Editing a nanobody against an Anaerofustis phage protein

The target was a phage protein from Anaerofustis.

Target sequence: MKDSILNEIYYGDFEPIEQFAYSLDEYKKMYYEVCEKENDIRYRLPKELEKDYVNLMNKIFLLEPLAVKDAFIMGFKAGARIMVEVFEE

Starting nanobody sequence: QVQLQESGGGLVQAGGSLRLSCAASGSSIRDYYVGWYRQAPGKQREFVAISVSGFTPSAGSVKGRFTISRDNAKNTVYLQMNSLEPEDTAVYYCNVWTEDDDYWGQGTQVTVSA

Here is the predicted structure of the unmutated complex.
Amino acid sequence: MKDSILNEIYYGDFEPIEQFAYSLDEYKKMYYEVCEKENDIRYRLPKELEKDYVNLMNKIFLLEPLAVKDAFIMGFKAGARIMVEVFEE
Amino acid sequence: QVQLQESGGGLVQAGGSLRLSCAASGSSIRDYYVGWYRQAPGKQREFVAISVSGFTPSAGSVKGRFTISRDNAKNTVYLQMNSLEPEDTAVYYCNVWTEDDDYWGQGTQVTVSA
């Protein structure tokens, strides 16, 4: 019996935000380095800069999920459109 | 406001395993970065691992031994710690970055005996 994405959708088990893994080793390595450096900076940050730093980092960290969501939606729509054209003739 | 509470710490022998939980309340963590950090006595806080959609970077010192996972339905993040070593002894904290601020839990003590 073949696993089906439609079964996952039907039973509520399809969660792209949590299930899709990033594949580029370069991206993963760079992200690990960013996390370590961010922690070091945040831990040693002068108190007078804390508010501005946190505000900036909140915005930076929230940009990536938005870009990923936007790219997912656009890619899904592009894939669907391709399949419609493939099967019209 | 997000409130975080860690649990699952304790005393374990070297080579053993523990699973830490970070339960969030006040807001959903689905769209947010949630990380684990640790601080041993007299040392700087150290990054351990972070949960970002389908990607879980971790510190080199714990790579392969610790696994972070997330359950959005329970609004909870987990840290599975295997092959524990005495050097892993620390207070472990979770931290979330939201639109307004970052939030920390109170921490849970992990002690690994030789």

Nothing was measured in an assay; all structures and effects on binding were computed predictions.

Design 1 changed the binder (numbered sequentially) from Y to R at position 33, F to I at 55 and E to G at 99. Y33 had hydrogen-bonded to target Y31, E64 and the F61 backbone, F55 lay against target Y22, Y27, K28 and Y31, and E99 touched target L62. Judged against the start, the edits conferred diminished predicted binding. No reliable pose emerged, though losing two aromatic rings may have cost packing. The start remained the current lead.

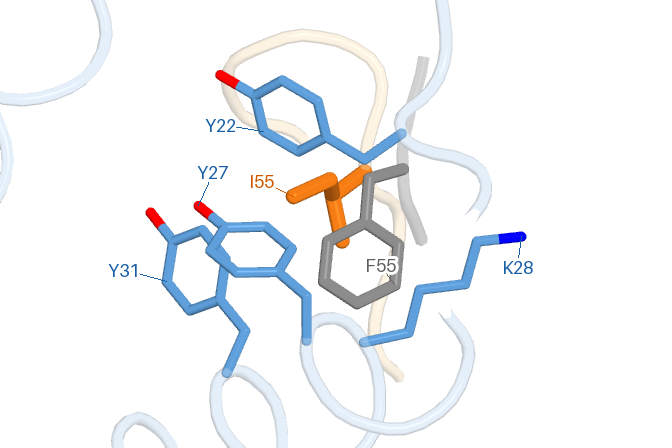
F to I at position 55 near target Y22, Y27, K28 and Y31, with the old side chain gray, the new one orange and target residues blue. Dashes in these pictures mark polar contacts in a single prediction; the text counts only contacts that most of the models share.

Design 2 changed P to S at position 57, S to P at 58 and D to N at 102. P57 and, faintly, S58 had touched target Y32, while D102 formed a salt bridge with target R42. For this binder, the edits helped predicted binding, and the design became the current lead. S57 had no stable contact, P58 grazed target K28 and N102 hydrogen-bonded to target R42. These contacts did not explain the gain.

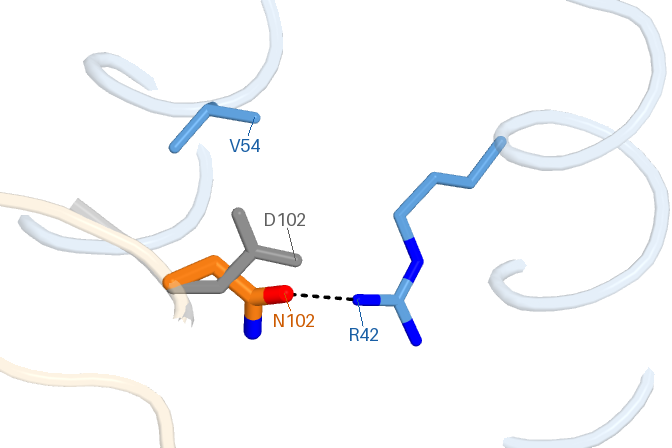
D to N at position 102, with target R42 and V54.

Design 3 changed G to S at position 54 and F to W at 55. G54 had grazed target I17, and F55 by now rested on target V68. Compared with the current lead, the variant's predicted binding was judged far worse. It could not be placed reliably; perhaps CDR2 lacked room for larger residues here.

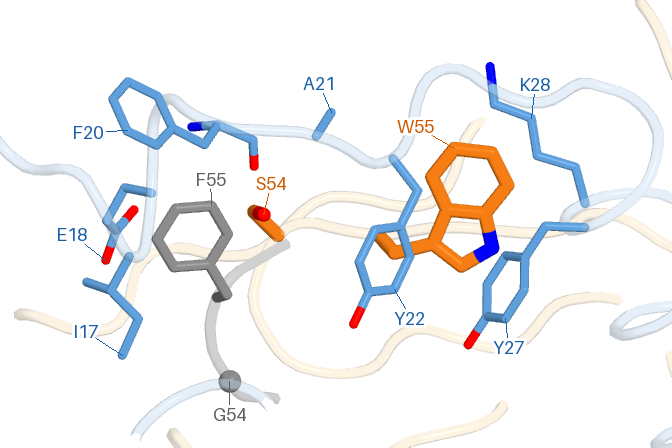
F to W at position 55 and G to S at 54, overlaid on the earlier pose near target I17, Y22 and Y27.

Design 4 changed R to P at position 30, T to N at 98 and D to N at 100. R30 had no stable contact, while the T98 backbone hydrogen-bonded to target N58, which D100 brushed. The edits greatly weakened predicted affinity. No dependable pose resulted, and altered loop shapes were only a possible cause.

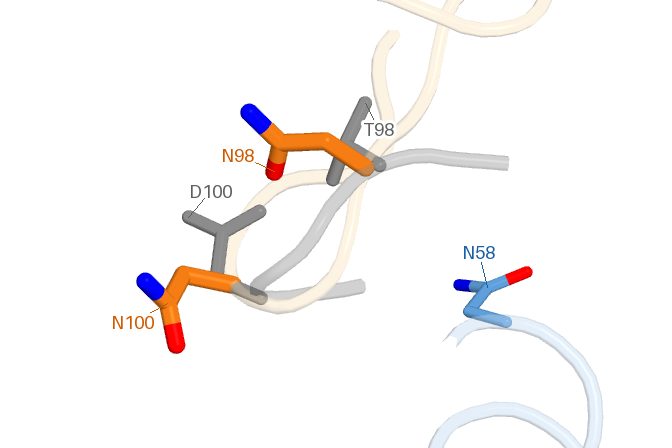
T to N at position 98 and D to N at 100, with target N58.

Design 5 changed Y to S at position 33, P to D at 58 and T to W at 98. Y33 had contacted target Y31, F61, E64 and P65, P58 grazed target K28, and the T98 backbone bonded to target N58. Against the current lead, the edits conferred sharply diminished predicted binding. The pose was uncertain, but serine may have been too small and polar beside target F61.

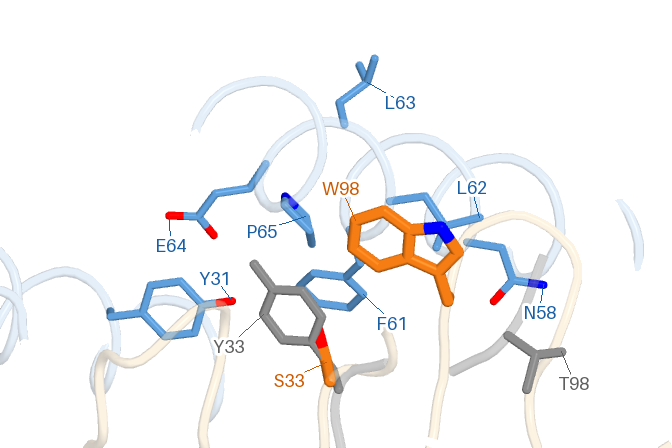
Y to S at position 33 and T to W at 98, overlaid on the earlier pose near target Y31, N58 and F61.

Design 6 changed S to Y at position 53, F to I at 55 and S to W at 57. Only F55 had a steady partner, target V68. For this binder, the edits severely hindered predicted binding. New contacts could not be assigned; two added rings may have crowded CDR2.

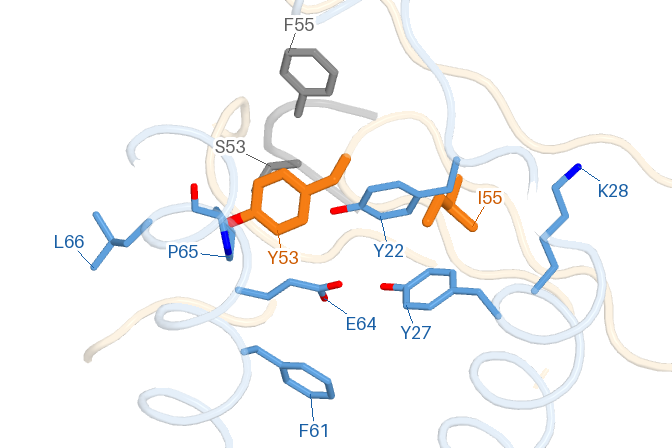
F to I at position 55 and S to Y at 53, overlaid on the earlier pose near target Y22, F61 and P65.

Design 7 changed Y to R at position 33, F to V at 55 and P to Y at 58. Y33 had sat against target Y31 and F61, F55 against target V68, and P58 near target K28. The variant's predicted binding was judged far worse than the current lead's. Without a trustworthy pose, no single edit could be blamed.

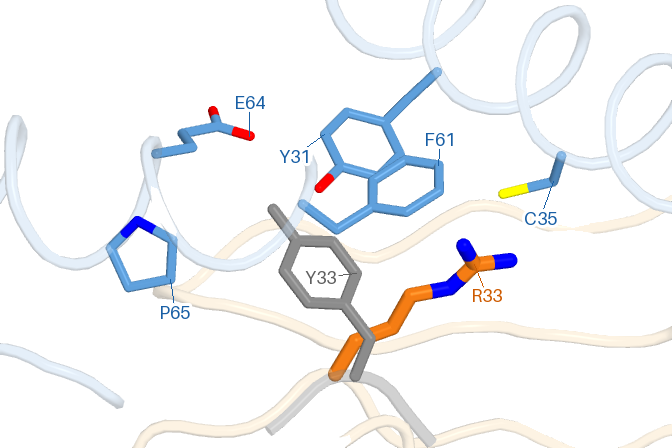
Y to R at position 33, with target Y31, F61 and E64.

Design 8 changed just Y to R at position 33 and F to I at 55, replacing the rings that met target Y31, F61 and V68. The pair greatly weakened predicted affinity. The complex was unresolved, but a charge at 33 plausibly suited its largely nonpolar surroundings poorly.

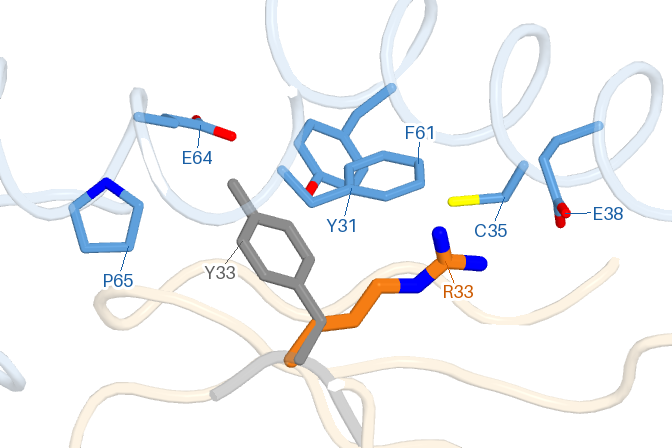
Y to R at position 33, with target Y31, E38, F61 and E64.

Design 9 changed Y to V at position 33, W to M at 97 and T to S at 98. Y33 had hydrogen-bonded to target Y31 and E64, W97 covered target E38, R42, V54, M57, N58 and F61, and the T98 backbone bonded to target N58. The edits conferred improved predicted binding, making this the current lead. V33 packed against target F61 and L62, M97 met target R42, V54 and F61, and S98 made only glancing contacts. Binder I50 and V52 also reached target F61. Smaller hydrophobic side chains may have let the binder close around that ring, outweighing the lost hydrogen bonds.

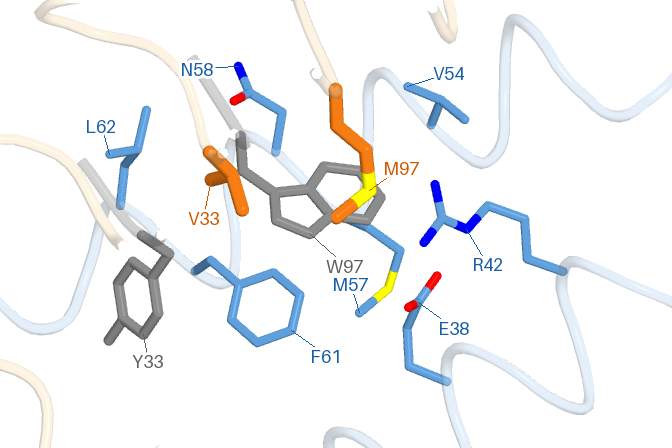
W to M at position 97 and Y to V at 33, with target R42, V54, F61 and L62.

Design 10 reverted P to S at position 58, M to W at 97 and N to D at 102. P58 had settled among target Y22, Y27, K28 and Y31, M97 lay against target F61, and N102 hydrogen-bonded to target R42 and E50. For this binder, the reversions severely hindered predicted binding. No reliable pose formed, suggesting that the original residues no longer suited the rearranged interface.

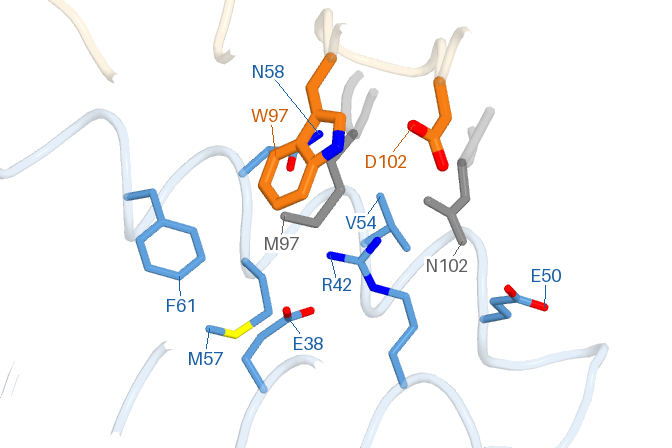
M to W at position 97 and N to D at 102, with target R42, E50 and F61.

Design 11 reverted V to Y at position 33 and N to D at 102. V33 had touched target F61 and L62, and N102 target R42, E50 and V54. Set against the current lead, its predicted binding was judged far worse. The pose was uncertain; tyrosine may no longer have fitted beside target F61.

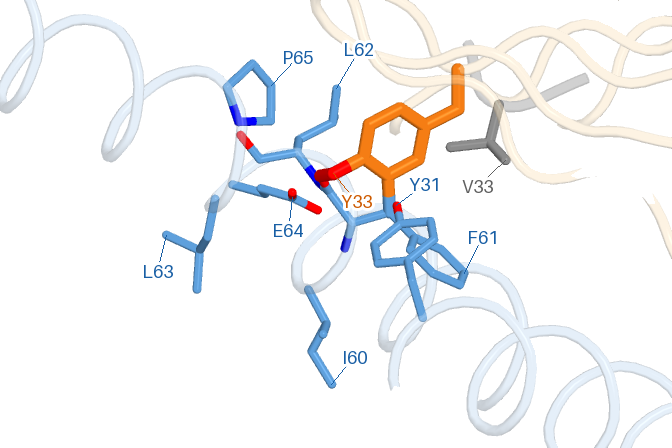
V to Y at position 33, with target Y31, F61 and L62.

Design 12 changed Y to N at position 32 and T to H at 56. Binder Y32 had only brushed target N58, and T56 target I17, E18 and Y22. The edits improved predicted affinity and entered the current lead. Neither new residue held a steady contact, so the gain went unexplained.

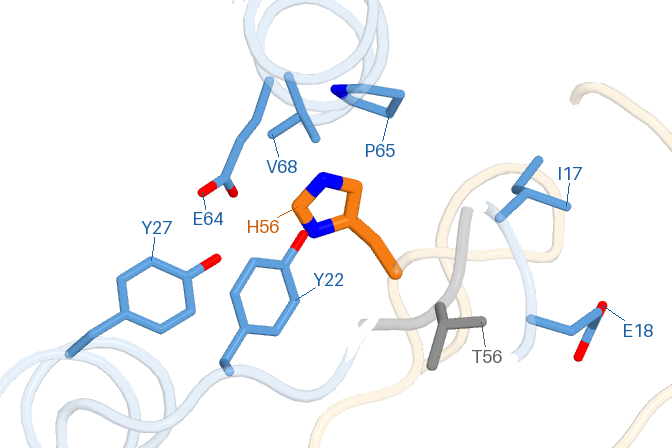
T to H at position 56, with target I17, E18 and Y22.

Design 13 changed I to K at position 50, H to K at 56 and N to D at 102. I50 had touched target C35 and F61, H56 had no steady partner, and N102 bonded to target R42 and E50. The edits conferred essentially no change in predicted binding and were not kept. K50 retained the packing, probably through its aliphatic stem, K56 grazed target E18, and D102 formed a salt bridge with target R42, perhaps offsetting the lost bond to target E50.

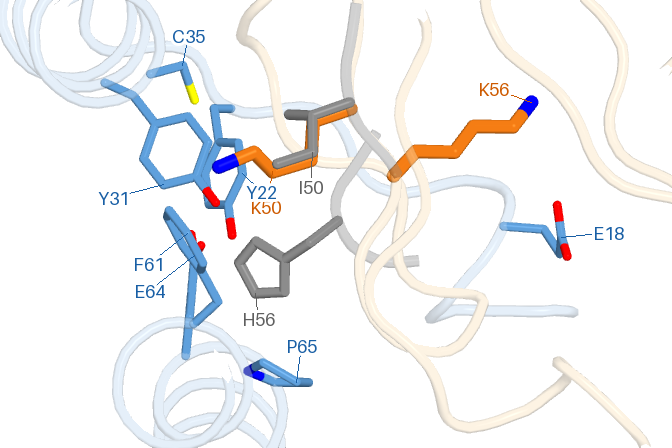
I to K at position 50 and H to K at 56, with target E18, C35 and F61.

Design 14 changed N to Y at position 95 and D to Q at 101. N95 had hydrogen-bonded to target R42, and D101 skimmed target V54. For this binder, the pair severely hindered predicted binding. No dependable pose emerged; a bulky ring may have disrupted the polar contacts around target R42.

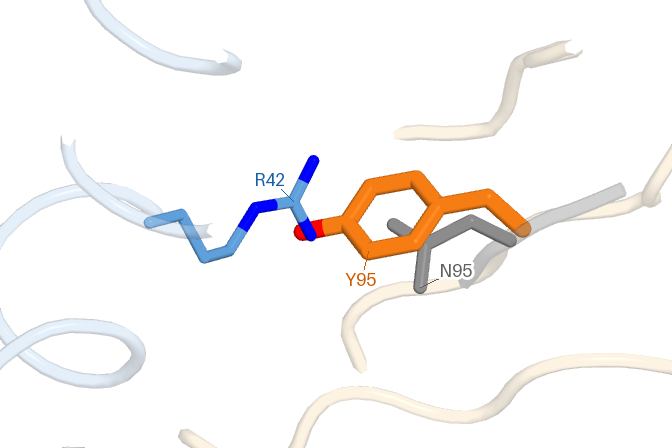
N to Y at position 95, overlaid on the earlier pose beside target R42.

Design 15 changed E to G at position 99, D to E at 100 and N to Q at 102. E99 had a salt bridge to target K59 and a backbone bond to target N55, D100 grazed target K51, and N102 bonded to target R42 and E50. Its predicted binding was judged better, and it became the current lead. The G99 backbone bonded to target N58, E100 lay against target K51 and N55, and Q102 kept both hydrogen bonds. Binder M97 also reached target M57 and N58, so a flexible glycine and longer side chains may have seated CDR3 more closely.

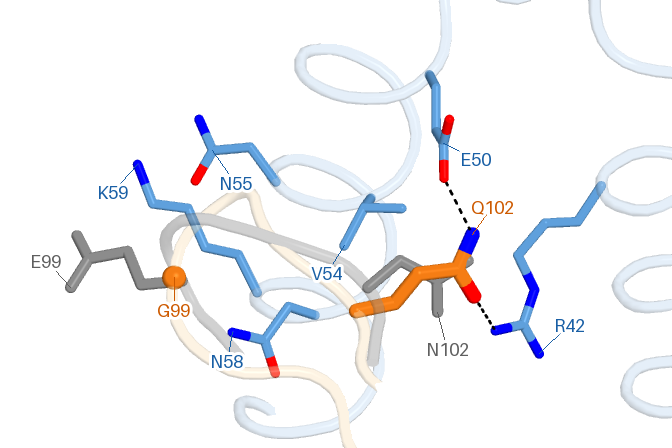
N to Q at position 102 and E to G at 99, with target R42, E50, N58 and K59.

Design 16 changed V to G at position 52, P to Y at 58 and M to W at 97. V52 had touched target F61, L62 and P65, P58 the tyrosine patch around target Y27, and M97 the surface between target R42 and F61. The edits greatly weakened predicted affinity. The pose was unresolved, but a cavity at 52 or crowding at 58 and 97 could have been responsible.

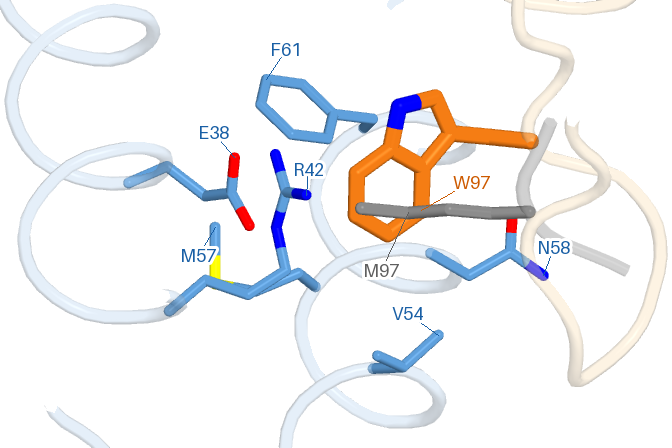
M to W at position 97, with target R42, M57 and F61.

Design 17 changed V to A at position 33 and M to E at 97, both of which had rested on target F61. Judged against the current lead, the edits conferred sharply diminished predicted binding. No reliable contacts emerged; alanine probably offered too little packing, and glutamate may have buried a charge.

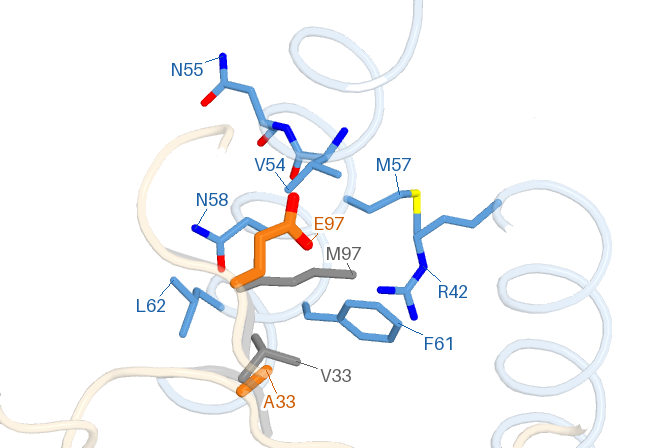
M to E at position 97 and V to A at 33, overlaid on the earlier pose near target R42, M57, F61 and L62.

Design 15 was the best overall, carrying the edits of designs 2, 9 and 12 as updated by its own. Its predicted binding was far better than the start's, with moderate confidence in the modelled interface.

Final sequence: QVQLQESGGGLVQAGGSLRLSCAASGSSIRDNVVGWYRQAPGKQREFVAISVSGFHSPAGSVKGRFTISRDNAKNTVYLQMNSLEPEDTAVYYCNVMSGEDQYWGQGTQVTVSA

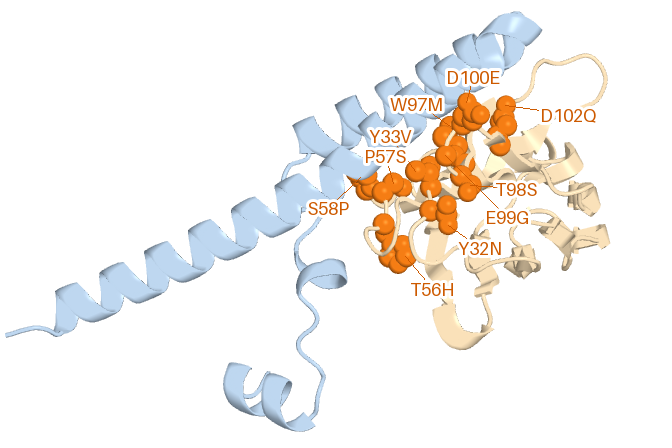
The final complex, with the target pale blue, the binder pale orange and side chains that differ from the start as orange spheres.

The predictions favored medium-sized hydrophobic side chains around target F61, supplied by binder V33, I50, V52 and M97. They also favored binder P58 against the target's tyrosine patch and F55 near target V68. Around target R42 they favored hydrogen-bonding amides, binder N95 and Q102, with no evident need for a salt bridge. Binder G99 and E100 suited the helix bearing target K51, N55 and N58. Framework Y37, Q39, Q44, R45 and F47 covered the target from Y32 to Y43 but were never varied.

The predictions disfavored designs with arginine or very small residues at 33, a replacement for F55, tyrosine at 95 or glutamate at 97, as well as those restoring large rings at 33 or 97 once the interface had repacked. Because edits always came in groups, each single-position preference remained an inference.